Sequence changes at the interface of an antibody Fv with a winged helix-turn-helix protein

Target, a winged helix-turn-helix domain-containing protein from Bacteroidales: MNTQDAILQGLLNNTTVGQTGITKHMLLLWAQALEPSIKDGLEVGLAISQLVYDGYLVKLNPNQKPIYFERVQ

Starting antibody Fv: VH: EVQLVQSGAEVKKPGASVKVSCKASGYTFDTYDIHWVRQAPGQGLEWIGGIIIVVDEPFYRRKFQGRVTMTADTSTSTVYMELSSLRSEDTAVYYCARHDGRRPDETYWGQGTLVTVSS VL: DVQVTQSPSSLSASVGDRVTITCRSSESVNNRNRFNSLSWYLHKPGKAPQLLIYEISNRRSGVPDRFSGSGSGTDFTLTISSLQPEDFATYYCQQYKDGSLTFGQGTKVEIK

Modelled complex:
Amino acid sequence: MNTQDAILQGLLNNTTVGQTGITKHMLLLWAQALEPSIKDGLEVGLAISQLVYDGYLVKLNPNQKPIYFERVQ
Amino acid sequence: EVQLVQSGAEVKKPGASVKVSCKASGYTFDTYDIHWVRQAPGQGLEWIGGIIIVVDEPFYRRKFQGRVTMTADTSTSTVYMELSSLRSEDTAVYYCARHDGRRPDETYWGQGTLVTVSS
Amino acid sequence: DVQVTQSPSSLSASVGDRVTITCRSSESVNNRNRFNSLSWYLHKPGKAPQLLIYEISNRRSGVPDRFSGSGSGTDFTLTISSLQPEDFATYYCQQYKDGSLTFGQGTKVEIK
């Protein structure tokens, strides 16, 4: 299972539409449960960016840390 | 309309640093990554690195690792590239680009920033 | 590391000529993979690079139909069917792979 598929499936398995408070760390952990070889890094960042581009996630606090997402589909 | 507007030309001495800005407008800033590409006189286009805006995570071509820092300010929709320990071979026009390999037809470029490194 | 090599490095041609530029990559391109794509750019002094062709063979909106791209695997071609005076430029192929951009060294097209 590649990083993109694991991040998406991890999101879908562990959240519902409208859920807020989603962090990169949560997305990473959910993906690692499906594919334990996944490491934090460029591929994970690109996978999250893909979820935002495809309209699964929206960033809630654009200038604040920690970064939180909402699942919108 | 998508626009990337870069800061003005810079003249620097060897050993100094330069920080180039790239202000984006006309789209949702978090949705796309920003890349930096340069062209030295008589040379081709050379990729430096990029930043994944939505997670605030830069990534650099290995050649530049340790000398380049890329940052983003979402409140002003601006990306910065800082290059340190400048040498004469860093003289180039530096471009920012909104580039997405998923939708390469949605690529837009800044106007370029000339950085001159001379004694 | 992806490596991209263009041929020729430069060429001279007359208006109306058919021009062919080739590009070879060390990493195969798969158009079905959103993280692995090949594009062609035109670059003129004092201007930002201009995207001509994306995903091997698709013209960007507003690009004249005399420009075409083809190829598969590791070998790609940009063709200008009838060279025009405004086509004097340096042309680059570029592979996007997993976040990284790799440009060929460029092909300078000189018009006589």

The site centres on a target helix running from L42 to Y53, flanked by Q4, K24, the strand residues K59 and F69, and a loop bearing P62 and N63. Binder residues are labelled VH or VL, and unlabelled residues belong to the target. Numbering is sequential along each chain and follows no antibody scheme. All structures and outcomes here come from a prediction model, and no binding was measured. Each step alters the incumbent, the best design so far, and is compared with it.

Step 1 is VH V54Y + VH R103M. In CDR-H2, VH V54 sits among S49, V52, K59 and F69, while VH R103 in CDR-H3 lies against Y53 and hydrogen-bonds to it. The modelled interface deteriorates sharply. The tyrosine adds a bond to the K59 backbone but leaves S49, the methionine makes no lasting contact, and VH T31 and VH Y32 also lose Y53. Either excess bulk at VH 54 or the loosened hold on Y53 could be responsible.

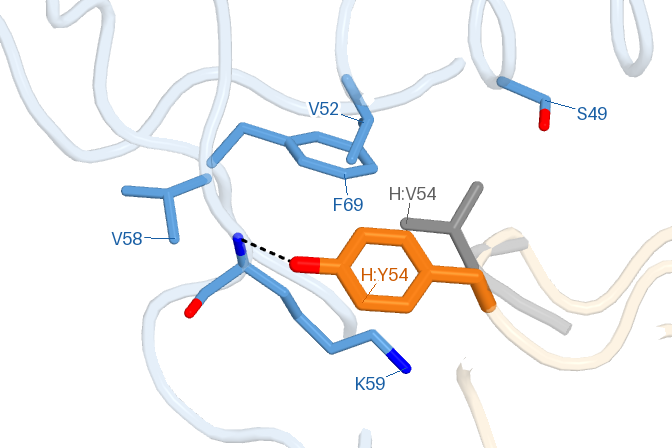
VH V54Y near S49, V52, K59 and F69, with the old side chain in gray, the new one in orange and target residues in blue. Only one of the repeated predictions is pictured each time, with dashes for its possible hydrogen bonds; the text counts only contacts that most of the models share.

Step 2, VH D30A, replaces a CDR-H1 aspartate that forms a salt bridge with K59. The variant scores below the incumbent. Alanine does not engage the target, and VH V54 no longer rests against K59. Losing the charge pair with nothing to compensate is a plausible cause.

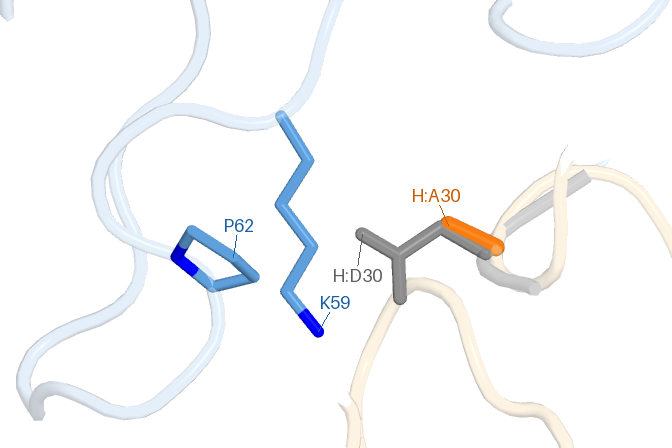
VH D30A beside K59 and P62.

In step 3, VL N33D + VL D98T, the CDR-L1 asparagine has no persistent partner and the CDR-L3 aspartate only grazes L42 and L46. The modelled interface improves, and this design becomes the incumbent. VL D33 hydrogen-bonds to the side chain and backbone of T3, despite lying against the like-charged E43, and VL T98 brushes L42. The gain may come from the bonds to T3, from removing a charge near the leucines, or from both.

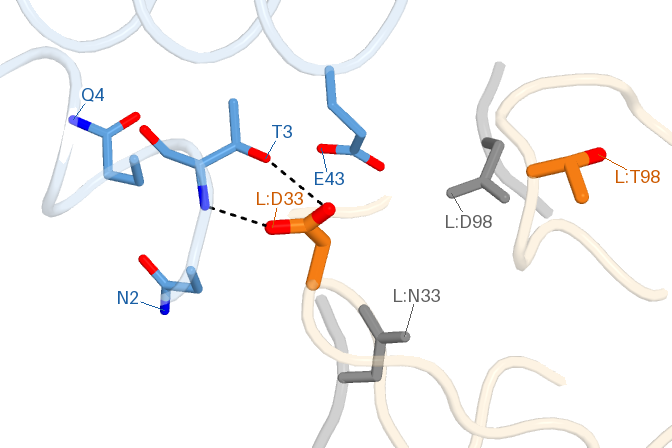
VL N33D + VL D98T with N2, T3, Q4 and E43, the old binder superposed on the new pose.

Step 4 makes VH Y32F + VL R32Y. In the incumbent, VH Y32 is at the edge of Y53, and VL R32 contacts N2, pairs with E35 and hydrogen-bonds to S37. The combination is predicted to be harmful. The phenylalanine settles against Y53, but VL Y32 keeps only a faint contact with N2. The lost polar interactions probably outweigh the closer aromatic packing.

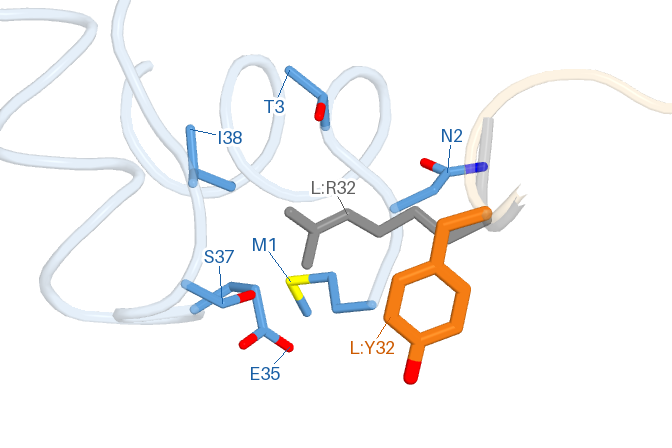
VL R32Y near N2, E35 and S37.

Step 5, VH V55D, alters a CDR-H2 valine that rests against K24 and I48. It is expected to reduce affinity substantially. The aspartate forms a salt bridge with K24, but VH E57 loses its own bridge to that lysine and the I48 contact disappears. The design appears to swap one ion pair for another at the cost of hydrophobic packing.

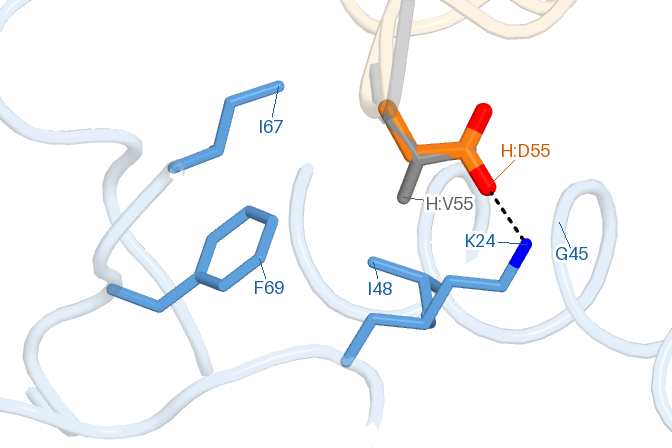
VH V55D with K24, G45, I48 and F69.

Step 6 is VL D33T, at the aspartate bonded to T3 and adjacent to E43. The modelled interface deteriorates. Threonine only skims Q4, and the bonds to T3 are gone, which suggests that they are worth more than relief from the nearby negative charge.

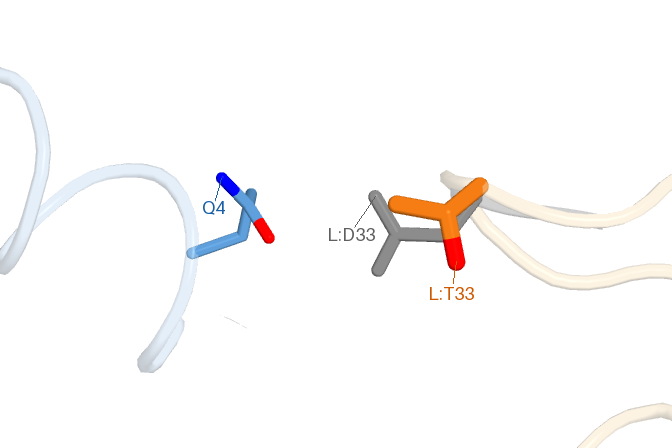
VL D33T beside Q4, with the old binder overlaid on the new pose.

Step 7, VL Y96D, replaces a CDR-L3 tyrosine that has no regular contact with the target. The change is predicted to stabilize the complex and is carried forward. The aspartate has no target partner either. Elsewhere, VH I52 regains L46, VH V54 regains its packing with K59 and VH S75 bonds to N63, while other contacts lapse. The effect may be indirect, as the contacts offer no clear explanation.

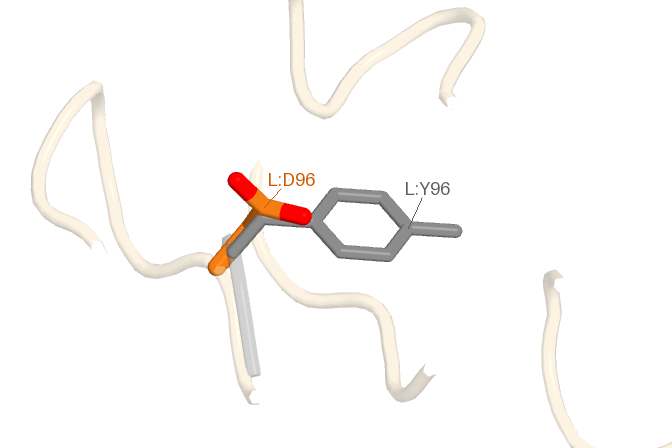
VL Y96D, with the old binder overlaid on the new pose and no target residue near enough to draw.

Step 8 combines VH R103E + VL T98N. The arginine now hydrogen-bonds to Q50 and lies on Y53, and the threonine touches E43. The result scores far below the incumbent. The glutamate contacts and bonds to Y53 but gives up Q50, and the asparagine makes only glancing contacts. VH R102 also loses its bond to the L46 backbone, and VH D30 its salt bridge. Charge reversal may unsettle CDR-H3, although the VL change could contribute.

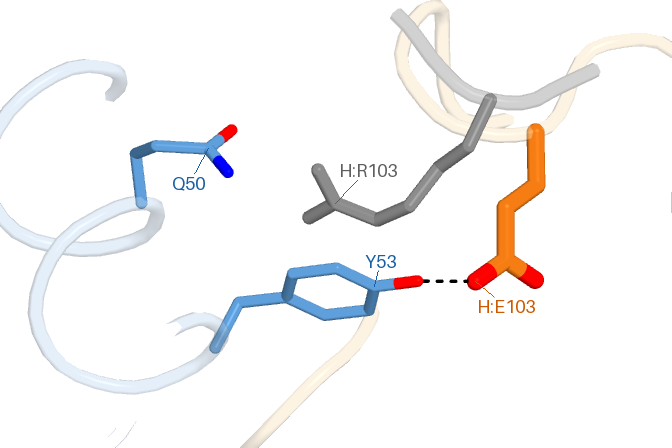
VH R103E with Q50 and Y53.

Step 9 is VH Y32L + VH R102T. The tyrosine lies against Y53, while the CDR-H3 arginine stretches over L46 and Q50 and hydrogen-bonds to S49, Q50 and the L46 backbone. The pair is predicted to destabilize the complex markedly. Leucine loses Y53, and threonine retains only a bond to Q50. Threonine is probably too short to span this stretch of helix, and the missing aromatic ring may add to the loss.

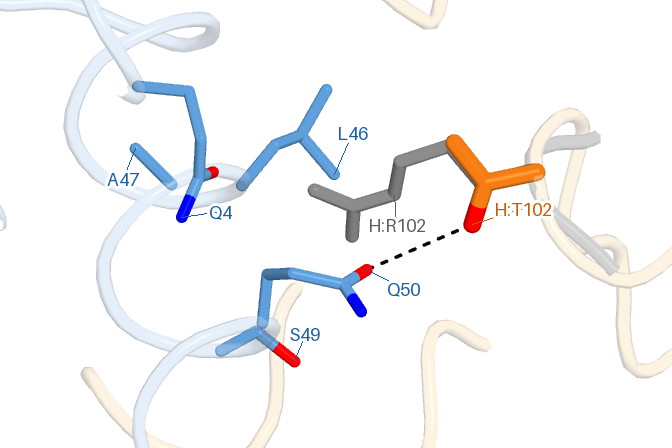
VH R102T near L46, S49 and Q50.

Step 10, VH I53P, changes a CDR-H2 residue in marginal contact with K59. The modelled interface deteriorates severely. A backbone hydrogen bond to K59 appears, but neighbouring VH V54 stops packing against that lysine and VH E106 loses a bond to Y53. Proline may restrict the loop to a less suitable shape, since the contact changes alone seem small for such a loss.

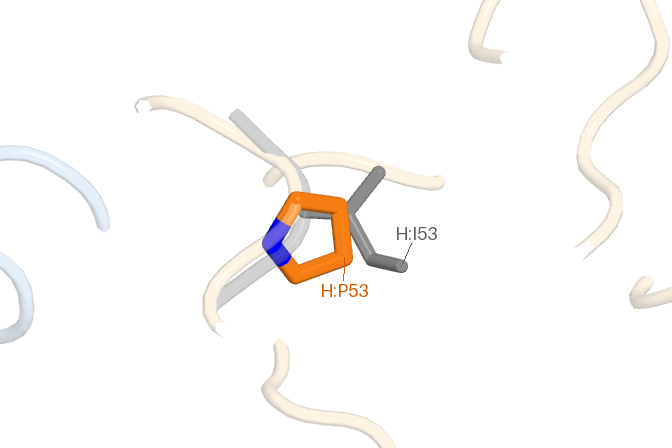
VH I53P, with no target residue close enough to be shown.

In step 11, VH D100H, the original CDR-H3 aspartate makes no sustained contact with the target. The change is expected to reduce affinity. Histidine reaches Q50 and Y53, but VH R102 loses both its packing and its backbone bond at L46. The new ring may displace a more valuable neighbour.

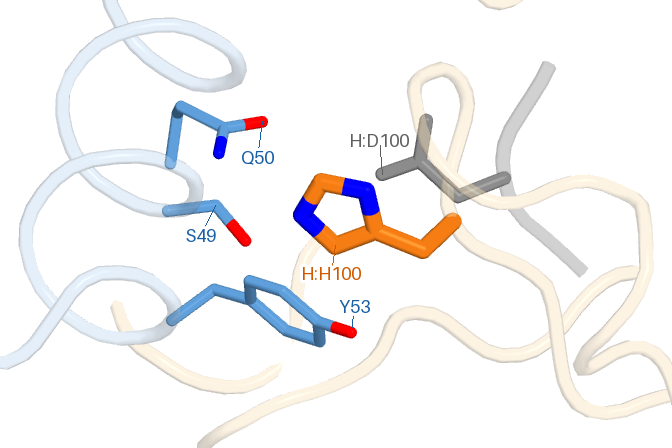
VH D100H with S49, Q50 and Y53.

Step 12, VH D30T + VH D33N, neutralizes two CDR-H1 aspartates, the first paired with K59 and the second lightly touching L46 and S49. The design scores above the incumbent and replaces it. Threonine only grazes V52 and K59, and asparagine keeps the same light contacts, so no new interaction explains the gain. Neutral residues may be cheaper to shield from water here. Because losing the K59 salt bridge is unfavorable in VH D30A, VH D33N may be compensating, but neither change is tested alone.

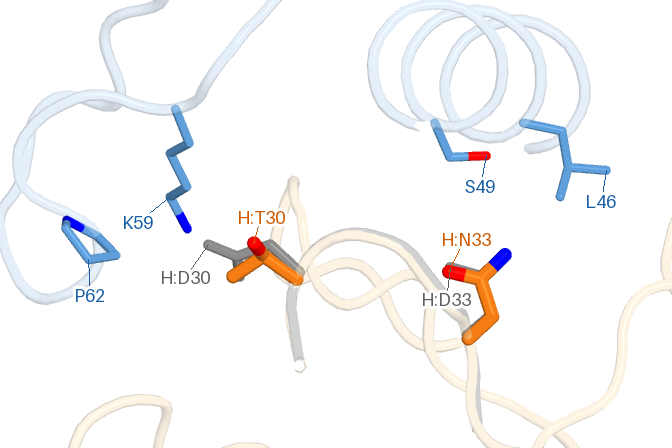
VH D30T + VH D33N with L46, S49, K59 and P62.

Step 13 makes VH Y32H + VH R102Y, at the tyrosine against Y53 and the arginine bonded to L46, S49 and Q50. Together they are predicted to be harmful. Histidine still meets Y53, and the new tyrosine covers L46 and Q50 but makes none of the arginine's hydrogen bonds. VH N33 picks up S49, while VL F35 loses L46. Packing alone seems an incomplete substitute at VH 102, though the histidine may share the cost.

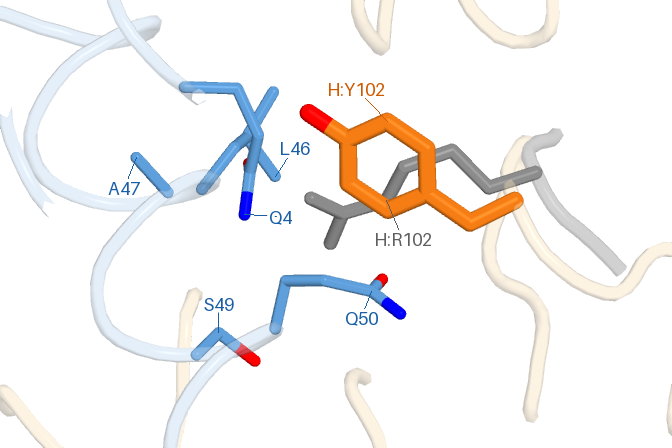
VH R102Y alongside L46, S49 and Q50.

Step 14 is VH Y32K + VH R103K. Both original residues contact Y53, and the arginine also bonds to Q50. The variant scores far below the incumbent. Its placement on the target is too uncertain for contacts to be assigned. One possibility is that lysines, lacking a flat ring or guanidinium group, fit poorly around Y53.

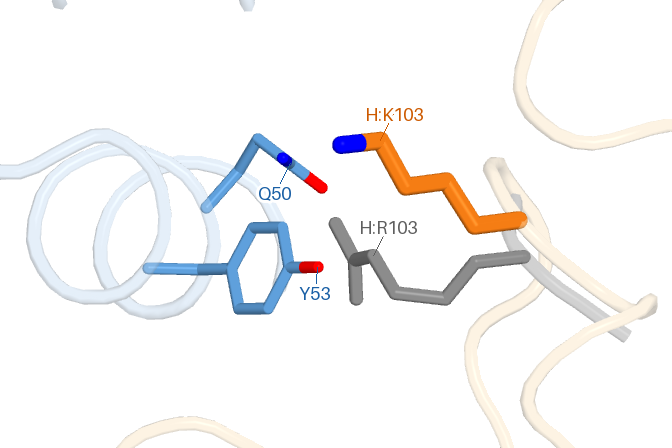
VH R103K with Q50 and Y53.

Step 15, VH N33D + VH E57L, restores the aspartate at a position skimming L46 and S49 and replaces a CDR-H2 glutamate that pairs with K24 near D40. A large reduction in affinity is expected. VH D33 keeps the light contacts, whereas leucine loses the salt bridge and merely brushes G41, L42 and G45. VH R102 also lets go of L46, and VH R103 shifts its bond from Q50 to Y53. The missing ion pair and the restored charge may both matter.

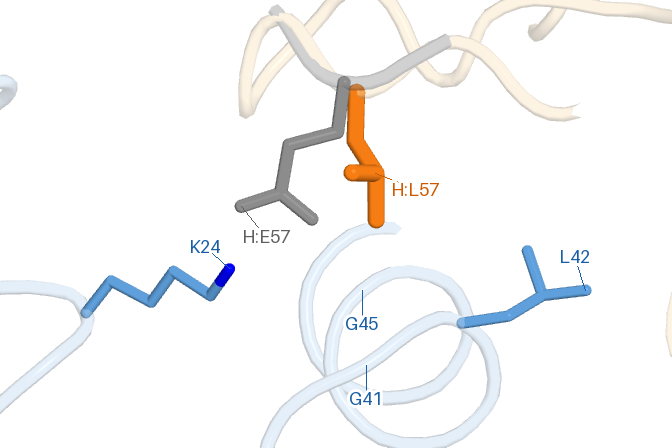
VH E57L near K24, G41, L42 and G45.

Step 16 combines VH R102Q + VL T98V, changing the arginine that spans L46, S49 and Q50 and the threonine against E43. The modelled interface deteriorates greatly. Valine preserves the E43 contact, but glutamine scarcely reaches Q4 and Q50. Loss of the arginine's network is the likelier cause, even with VH N33 now bonded to S49, although the two changes are not separated.

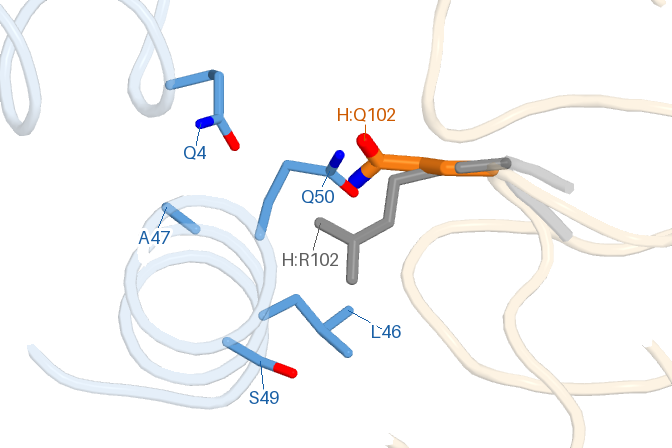
VH R102Q with Q4, L46, S49 and Q50.

In step 17, VH E57R + VH F59K, the glutamate is the partner of K24 and the phenylalanine covers L42. The changes are predicted to be strongly destabilizing, and no reliable arrangement of the complex emerges. Repulsion from K24 and a charge placed against hydrophobic L42 are reasonable explanations, but there are no contacts to check them against.

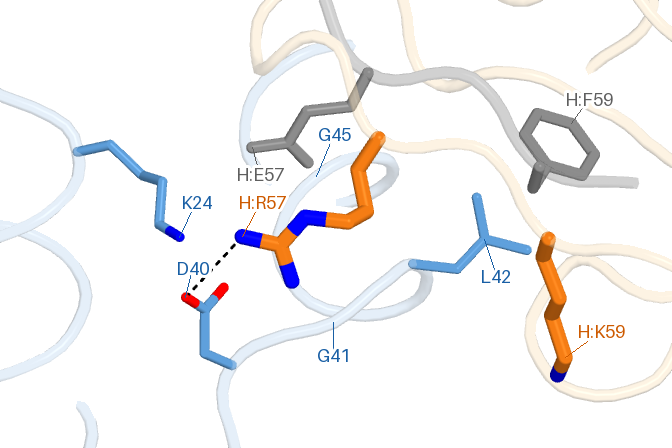
VH E57R + VH F59K near K24, D40 and L42.

Step 18 is VH T30L + VH T31V. The first threonine is at the fringe of V52 and K59, and the second rests on Y53. The design scores far below the incumbent. Leucine lies against K59 and valine keeps Y53, while VH R102 loses its bond to S49. These shifts do not readily explain so large a drop, and this part of CDR-H1 may be better served by polar side chains.

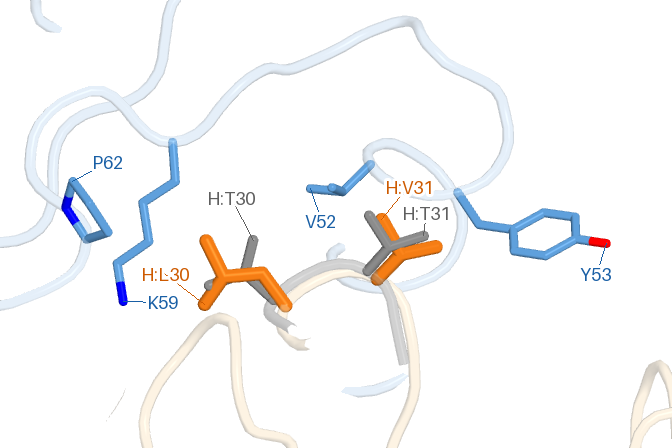
VH T30L + VH T31V with V52, Y53, K59 and P62.

The best design overall is the incumbent from step 12, which carries VH D30T + VH D33N + VL N33D + VL Y96D + VL D98T. It scores far above the starting design, and its interface is predicted with confidence.

Final design: VH: EVQLVQSGAEVKKPGASVKVSCKASGYTFTTYNIHWVRQAPGQGLEWIGGIIIVVDEPFYRRKFQGRVTMTADTSTSTVYMELSSLRSEDTAVYYCARHDGRRPDETYWGQGTLVTVSS VL: DVQVTQSPSSLSASVGDRVTITCRSSESVNNRDRFNSLSWYLHKPGKAPQLLIYEISNRRSGVPDRFSGSGSGTDFTLTISSLQPEDFATYYCQQDKTGSLTFGQGTKVEIK

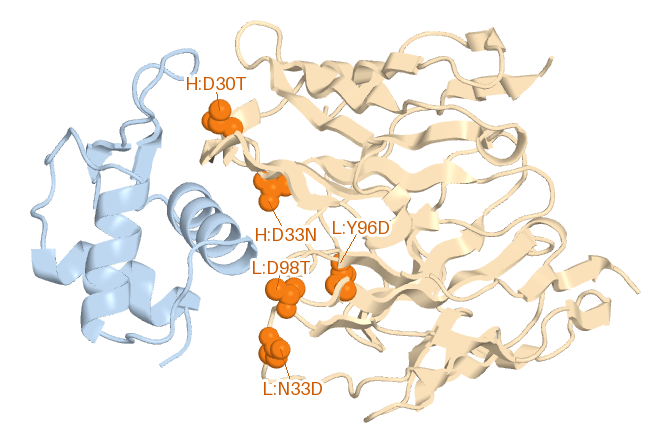
The final complex, with the target in pale blue, the binder in pale orange and side chains that differ from the start as orange spheres.

The predictions favor a binder with a hydrophobic CDR-H2: VH I52 on G45 and L46, a compact VH V54 beside V52 and F69 with a backbone bond to K59, VH V55 on I48 and VH F59 on L42. An acidic VH E57 complements K24. Along the helix they favor arginine at VH 102, which combines reach with hydrogen bonding to L46, S49 and Q50, and a cluster of VH T31, aromatic VH Y32, VH R103 and VH E106 around Y53. VL F35 also covers L46, and the small polar framework residues VH T74 and VH S75 meet P62 and N63. At the margins, the preferred combination has neutral polar residues at VH 30, VH 33 and VL 98, and aspartate at VL 33 and VL 96.

Single changes argue against aspartate at VH 55, proline at VH 53, histidine at VH 100, alanine at VH 30 and threonine at VL 33. Paired changes, whose effects are harder to assign, argue against enlarging VH V54, making VH 30 and VH 31 hydrophobic, or replacing VH Y32, VH E57, VH F59, VH R102, VH R103 or VL R32. In these models, a new contact seldom pays when it displaces an established one.